A loop tyrosine, preceded by a proline and an alanine, marked the binding site on the target, an acetyltransferase (GNAT) domain-containing protein from Pontibacter. The binder was a 69-residue minibinder. Nothing was measured in the laboratory: structures and outcomes alike were computed.

Target sequence: MSITIRKIAPAYAGALASLSQQFGYNVSAEEMEQRIGQVLARKEHCGFVAIKADQIVGWIHGFHTFRLESEPFVEIGGLVVDQNFRRQGIGQQLVHKVNEWAADQSVGRLRVRCHTARTDTHVFYQKTGFTESKEQKVFDMPVTLQ

Starting binder: MIIYLDKYGIVYDEDGNKLPQSAYASLSVENAKRADGKKPDTWEVEVSKDADGESFLELIEKAYEELKQ

The two are predicted to dock like this:
């Protein structure tokens, strides 16, 4: 069966939650439905699923960023492929779909961030067409909510 | 066989166990109706290996729209 790429939909929440849990993300189907709705409500965000053999076997999330110090880019926020469907080009097709979406937004650059220890992930993105640019430290500070 | 579909697209067997997509994704939908009794908020779905039925992904989208209220 060939791979088909479609937009995310709230009806897919169970499948997307299950795929994310394979990678250690603790998300319920209800939480995923809400997140899918948030992504779909914003023109600056996109989300796609990959379908093979009538199964949802992967998802990707991308978002258009604006910055004062540099040109805008589309960032890949997440990419998950079912462990039983790896090495079949699914991740590359999902990235290609976000690349097409970026071009439709007239944005000429994709960016992805990944943990420095994830060497298999680094090889995947390099083979897909990314070039390593930099490493960064990430700092977090809690916000006091009113 | 008979399976139960909730609004999130999660599928259960008659005993309430979640089924992986591989267990039903290639099956055709023969019949679907709102489940009653002890399984409210789901569709009761009859599936088979016959090739000519509705795809399960299409059913998932229809069920979401009906069950989300």
């Amino acid at each position: 069966m060939s791979i088909t790429i479609r937009k995310i939909a709230p009806a897919y929440a169970g499948a997307l939650a299950s795929l994310s849990q394979q990678f250690g993300y603790n998300v319920s189907a209800e939480e995923m439905e809400q997140r899918i709705g948030q992504v779909l409500a914003r023109k600056e965000h996109c989300g796609f699923v990959a379908i093979k053999a009538d199964q949802i076997v992967g998802w990707i999330h991308g978002f258009h960023t604006f910055r004062l110090e540099s040109e805008p880019f589309v960032e890949i926020g997440g990419l998950v492929v079912d462990q039983n469907f790896r090495r079949q080009g699914i991740g590359q097709q999902l990235v290609h779909k976000v690349n097409e979406w970026a071009a439709d937004q007239s944005v000429g650059r994709l960016r992805v961030r990944c943990h420095t220890a994830r060497t298999d992930t680094h090889v995947f993105y390099q083979k897909t067409g990314f070039t390593e640019s930099k490493e960064q430290k990430v700092f977090d500070m809690p916000v006091t909510l009113q | 066989m008979i399976i139960y579909l909730d609004k999130y697209g999660i599928v259960y067997d008659e005993d309430g166990n979640k089924l992986p997509q591989s267990a039903y994704a290639s099956l055709s939908v023969e019949n679907a109706k709102r489940a009653d009794g002890k399984k409210p908020d789901t569709w009761e779905v009859e599936v088979s290996k016959d090739a000519d039925g509705e795809s399960f992904l299409e059913l998932i989208e229809k069920a979401y729209e009906e069950l989300k209220q």

Initially, binder Y8 and Y64 flanked target E33, binder E61 met target R6 and Y12, and binder Q21, A25 and L57 lay along target residues 54–56. Each step mutated the best design so far, the parent, and only improvements were carried forward.

## Step 1: positions 25 and 64

In the A25->S + Y64->K variant, predicted recognition of the target was far poorer. On the binder's helix, Y64 had covered target P10, A11 and E33 and hydrogen-bonded to E33, whereas lysine kept only the A11 contact. That loss plausibly outweighed a new hydrogen bond from binder S25 to target Q55.

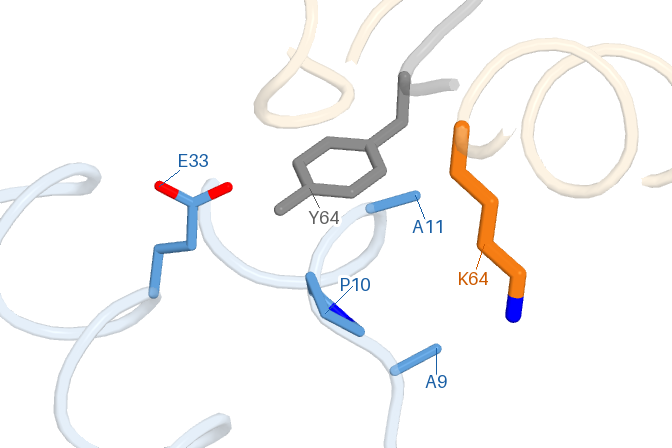
Y64->K beside target P10, A11 and E33, with the old side chain gray, the new one orange and target residues blue. Here and below, any dashes link polar atoms that lie close in one sampled model; a bond that most other predictions lack is treated as absent in the text.

## Step 2: positions 10 and 40

For binding, I10->T + P40->S was predicted to be detrimental. Binder I10, on the second strand, had rested against target G14, which the smaller, polar threonine only grazed. Loop position 40 made no lasting contact either way, so reduced packing was the likelier cause.

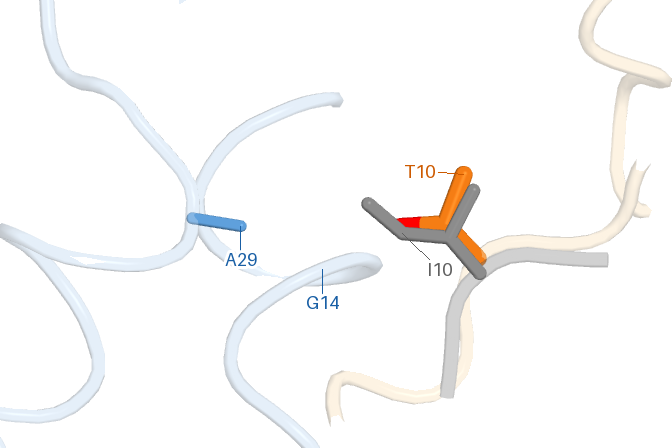
I10->T near target G14 and A29.

## Step 3: positions 22 and 64

Relative to the parent, S22->H + Y64->M was expected to bind much worse. Binder position 22 stayed marginal to target Q55. Methionine, lacking tyrosine's ring and hydroxyl, gave up target P10 and E33, and binder L57 lost target I56.

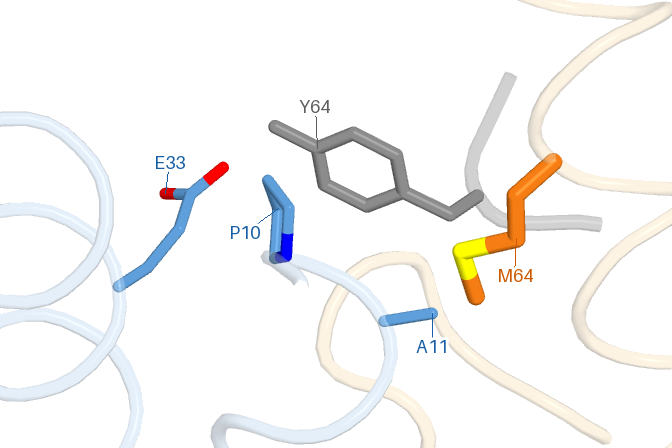
Y64->M beside target P10, A11 and E33.

## Step 4: positions 60 and 64

Under I60->L + Y64->W, modelled affinity fell. Tryptophan retained target P10, A11 and the hydrogen bond to E33, but no longer packed against that glutamate. Leucine loosened the helix's contact with target A11, so either mutation could have contributed.

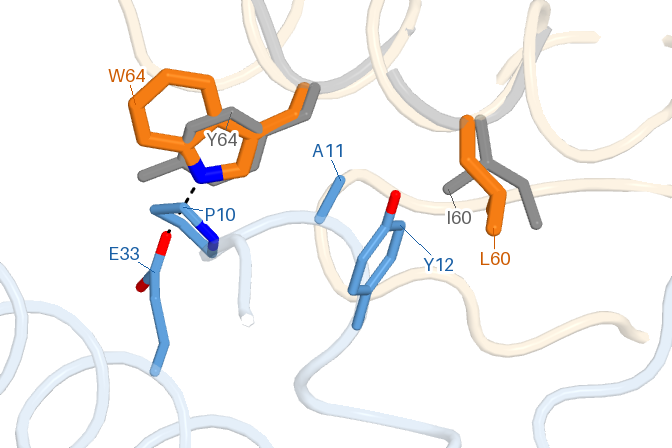
I60->L + Y64->W with target P10, A11, Y12 and E33.

## Step 5: positions 7 and 21

The computed interface for K7->Y + Q21->R was far worse than the parent's. Binder loop residue Q21 had lain against target Q55 and I56, hydrogen-bonding to the I56 backbone, while binder K7 was peripheral. The variant could not be placed reliably, leaving its contacts unknown.

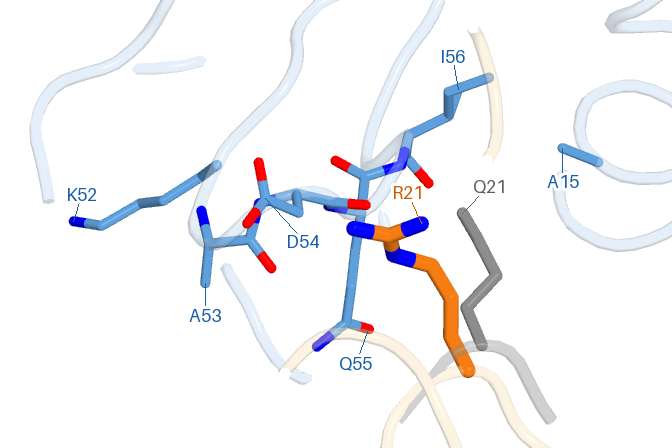
Q21->R, laid onto the parent's pose, near target D54, Q55 and I56.

## Step 6: positions 58 and 61

With E58->D + E61->L, predicted recognition was better. The salt bridge to target R6 moved along the binder's helix from position 61 to 58, while leucine packed against target Y12 without glutamate's hydrogen bond. Dividing the charged and nonpolar roles between two residues may have suited this patch. The variant became the parent.

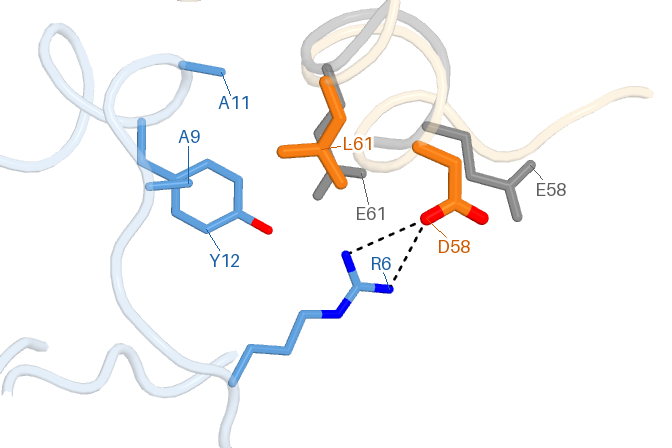
E58->D + E61->L with target R6 and Y12.

## Step 7: positions 22 and 60

S22->H + I60->M was computed to benefit binding. Flexible methionine reached target Y12 as well as A11, and binder G9 gained a backbone hydrogen bond to target A11. Histidine only brushed target Q55, although neither mutation was tested alone. Both were carried forward.

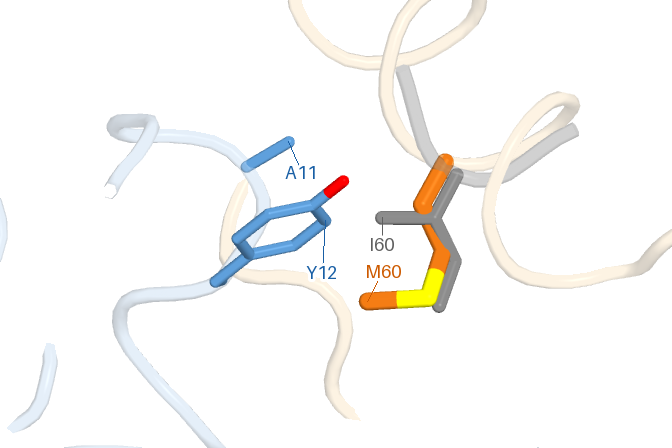
I60->M beside target A11 and Y12.

## Step 8: positions 60 and 64

Compared with the new parent, M60->L + Y64->R was predicted to bind far worse. Leucine lost target A11, while arginine kept tyrosine's packing partners and formed a salt bridge with target E33. However, the parent's bridge from binder K7 to that glutamate disappeared, as did the binder G9 hydrogen bond, suggesting that arginine had merely displaced another charged partner.

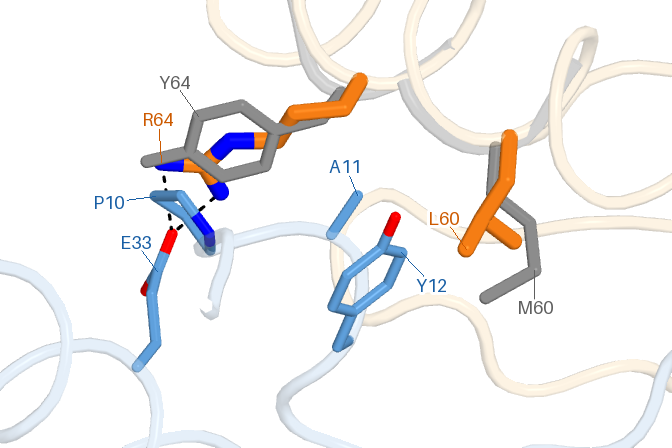
M60->L + Y64->R with target P10, A11, Y12 and E33.

## Step 9: positions 8 and 60

Under Y8->R + M60->D, expected affinity dropped sharply. Binder loop residue Y8 had contacted target A13, A29, E30 and E33, with a backbone hydrogen bond to target G14. No dependable binding geometry emerged, perhaps because two packing side chains had become charged.

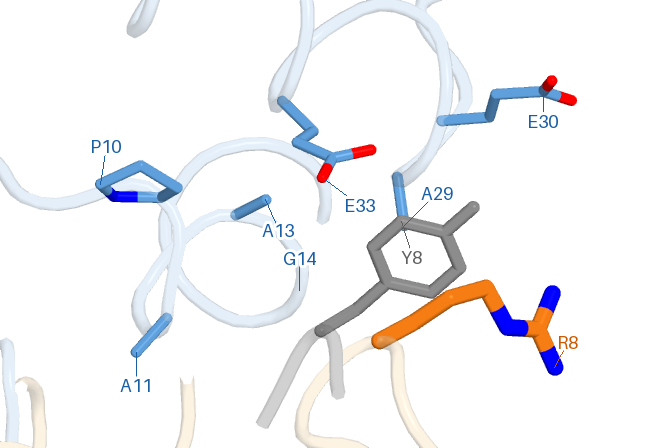
Y8->R, laid onto the parent's pose, near target G14, A29, E30 and E33.

## Step 10: positions 21 and 60

The modelled interface of Q21->H + M60->V fell well below the parent's. Histidine hydrogen-bonded to target Q55 but lost I56, and the shorter valine missed target Y12. The binder G9 hydrogen bond also vanished, and new ones to target E33 and D54 apparently did not compensate.

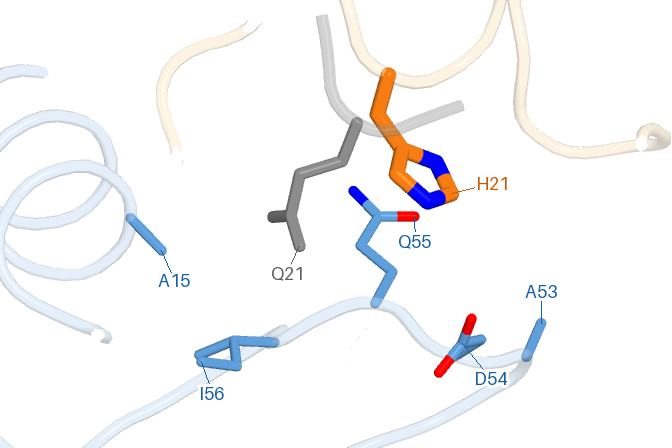
Q21->H beside target D54, Q55 and I56.

## Step 11: positions 7 and 22

In the K7->S + H22->N variant, computed recognition was poorer. Serine could not keep the binder loop's salt bridge to target E33, although binder K68 formed one instead. Asparagine remained peripheral, and binder Y8 and M60 both shed packing contacts, so no single cause stood out.

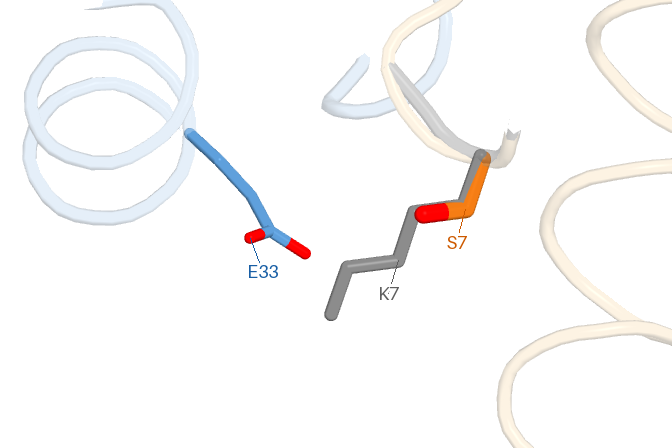
K7->S near target E33.

## Step 12: positions 21 and 64

For binding, Q21->V + Y64->I was predicted to be highly detrimental. The complex was too uncertain to assign contacts. Neither branched, nonpolar side chain could have supplied the former hydrogen bonds to target I56 and E33.

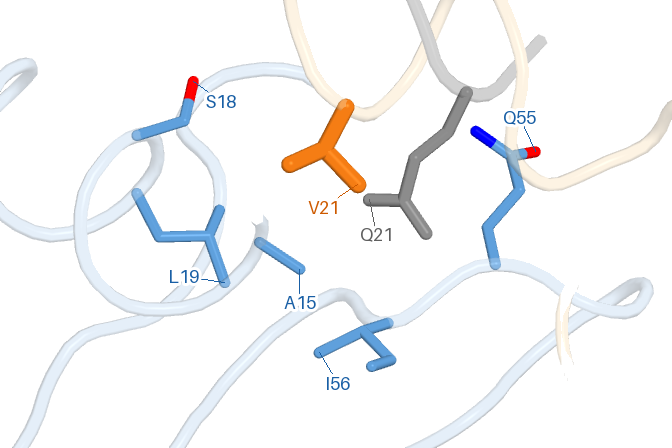
Q21->V near target A15, Q55 and I56.

## Step 13: positions 26 and 61

S26->H + L61->F was expected to bind worse than the parent. Binder loop position 26 lost its faint contact with target D54, while phenylalanine touched target A9 as well as Y12. Its bulk may have shifted the helix, since the binder lost both its D58 salt bridge and its G9 hydrogen bond.

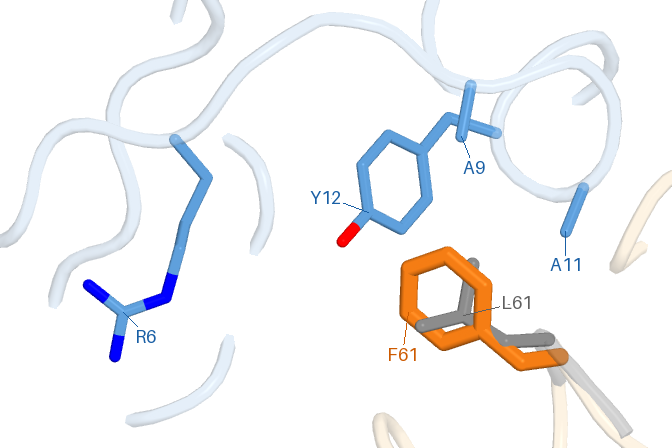
L61->F with target R6, A9 and Y12.

## Step 14: positions 60 and 61

Under M60->R + L61->E, predicted affinity declined. Glutamate regained its original bonds to target R6 and Y12, but arginine scarcely reached the target, and the binder G9 hydrogen bond was lost. Two charged residues seemed less suited to this alanine and tyrosine surface than the nonpolar pair.

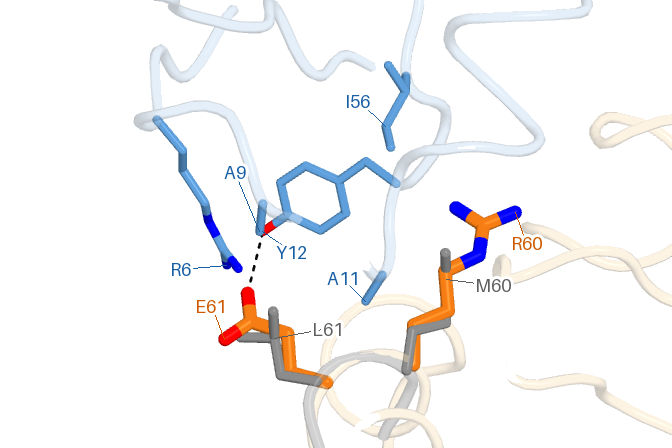
M60->R + L61->E with target R6, A11, Y12 and I56.

## Step 15: positions 3 and 22

The computed interface for I3->L + H22->S was better than the parent's. Binder position 3, on the first strand, had no persistent target contact, and the restored serine only skimmed target Q55. Binder L57 gained target Y12 and D54 as binder M60 lost its packing, an exchange that did not clearly explain the improvement. Both mutations were kept.

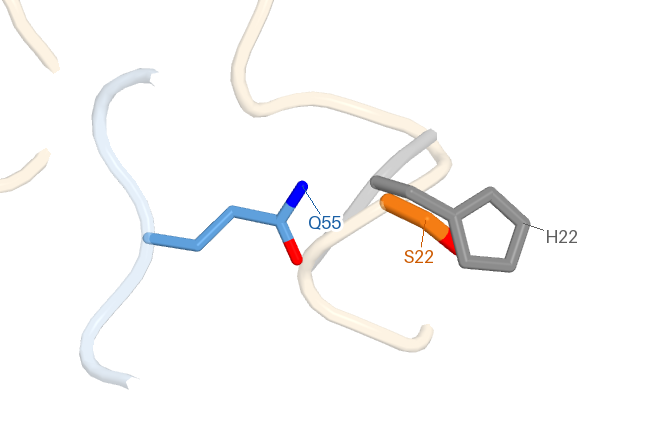
H22->S near target Q55.

## Step 16: positions 7 and 25

With K7->I + A25->R, modelled recognition was much poorer. Isoleucine removed the salt bridge to target E33. Arginine hydrogen-bonded to target Q55 but left D54, possibly fitting this loop contact less well than alanine. The binder G9 hydrogen bond was again lost.

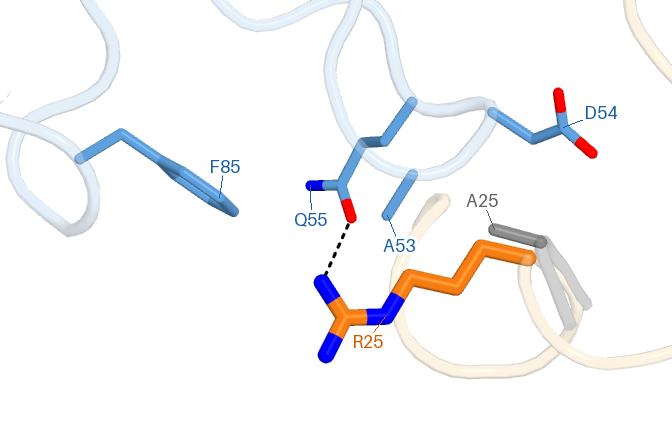
A25->R beside target D54, Q55 and F85.

## Step 17: positions 9 and 58

G9->F + D58->N was predicted to harm binding greatly. Phenylalanine, on the binder's second strand, lay against target P10 and A11 but lacked glycine's backbone hydrogen bond, perhaps because it prevented close approach. Neutral asparagine lost target R6, and binder K7 lost its bridge to target E33.

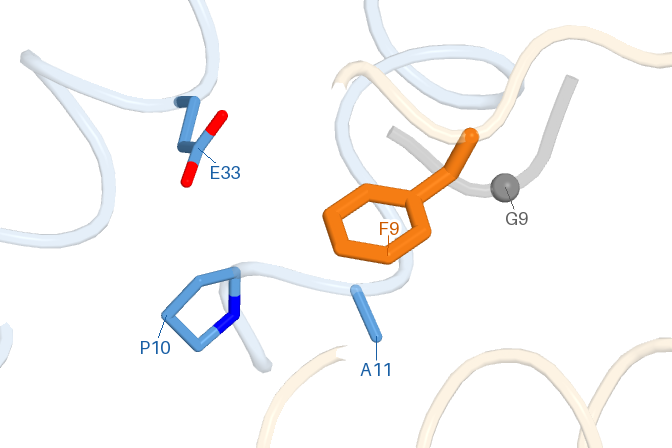
G9->F with target P10, A11 and E33.

## The best design and the target's preferences

The best design came from step 15 and was predicted to bind far better than the start, with a confidently modelled interface. It carried I3->L + E58->D + I60->M + E61->L.

Final binder: MILYLDKYGIVYDEDGNKLPQSAYASLSVENAKRADGKKPDTWEVEVSKDADGESFLDLMLKAYEELKQ

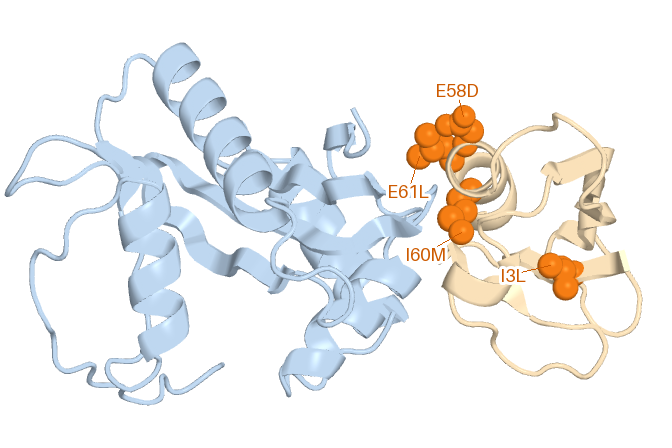
The final complex, with the target pale blue, the binder pale orange and side chains that differ from the start as orange spheres.

Because mutations came in pairs, preferences at single positions remained inferences. Around target E33, the predictions favored lysine at binder position 7 and tyrosines at 8 and 64. On the binder's second strand, they favored glycine at 9, bonded to the backbone of target A11, and isoleucine at 10 against target G14. Along target residues 54–56, they favored glutamine at binder position 21 and a small alanine at 25. On the binder's helix, they favored leucines at 57 and 61 against target Y12, aspartate at 58 for target R6, and methionine at 60, although its direct contacts did not persist.

The changes to avoid were replacing binder Y64 or Q21, placing a charge at position 60, and disturbing the G9 backbone hydrogen bond. Every variant that did so was predicted to bind worse, even when it gained contacts elsewhere.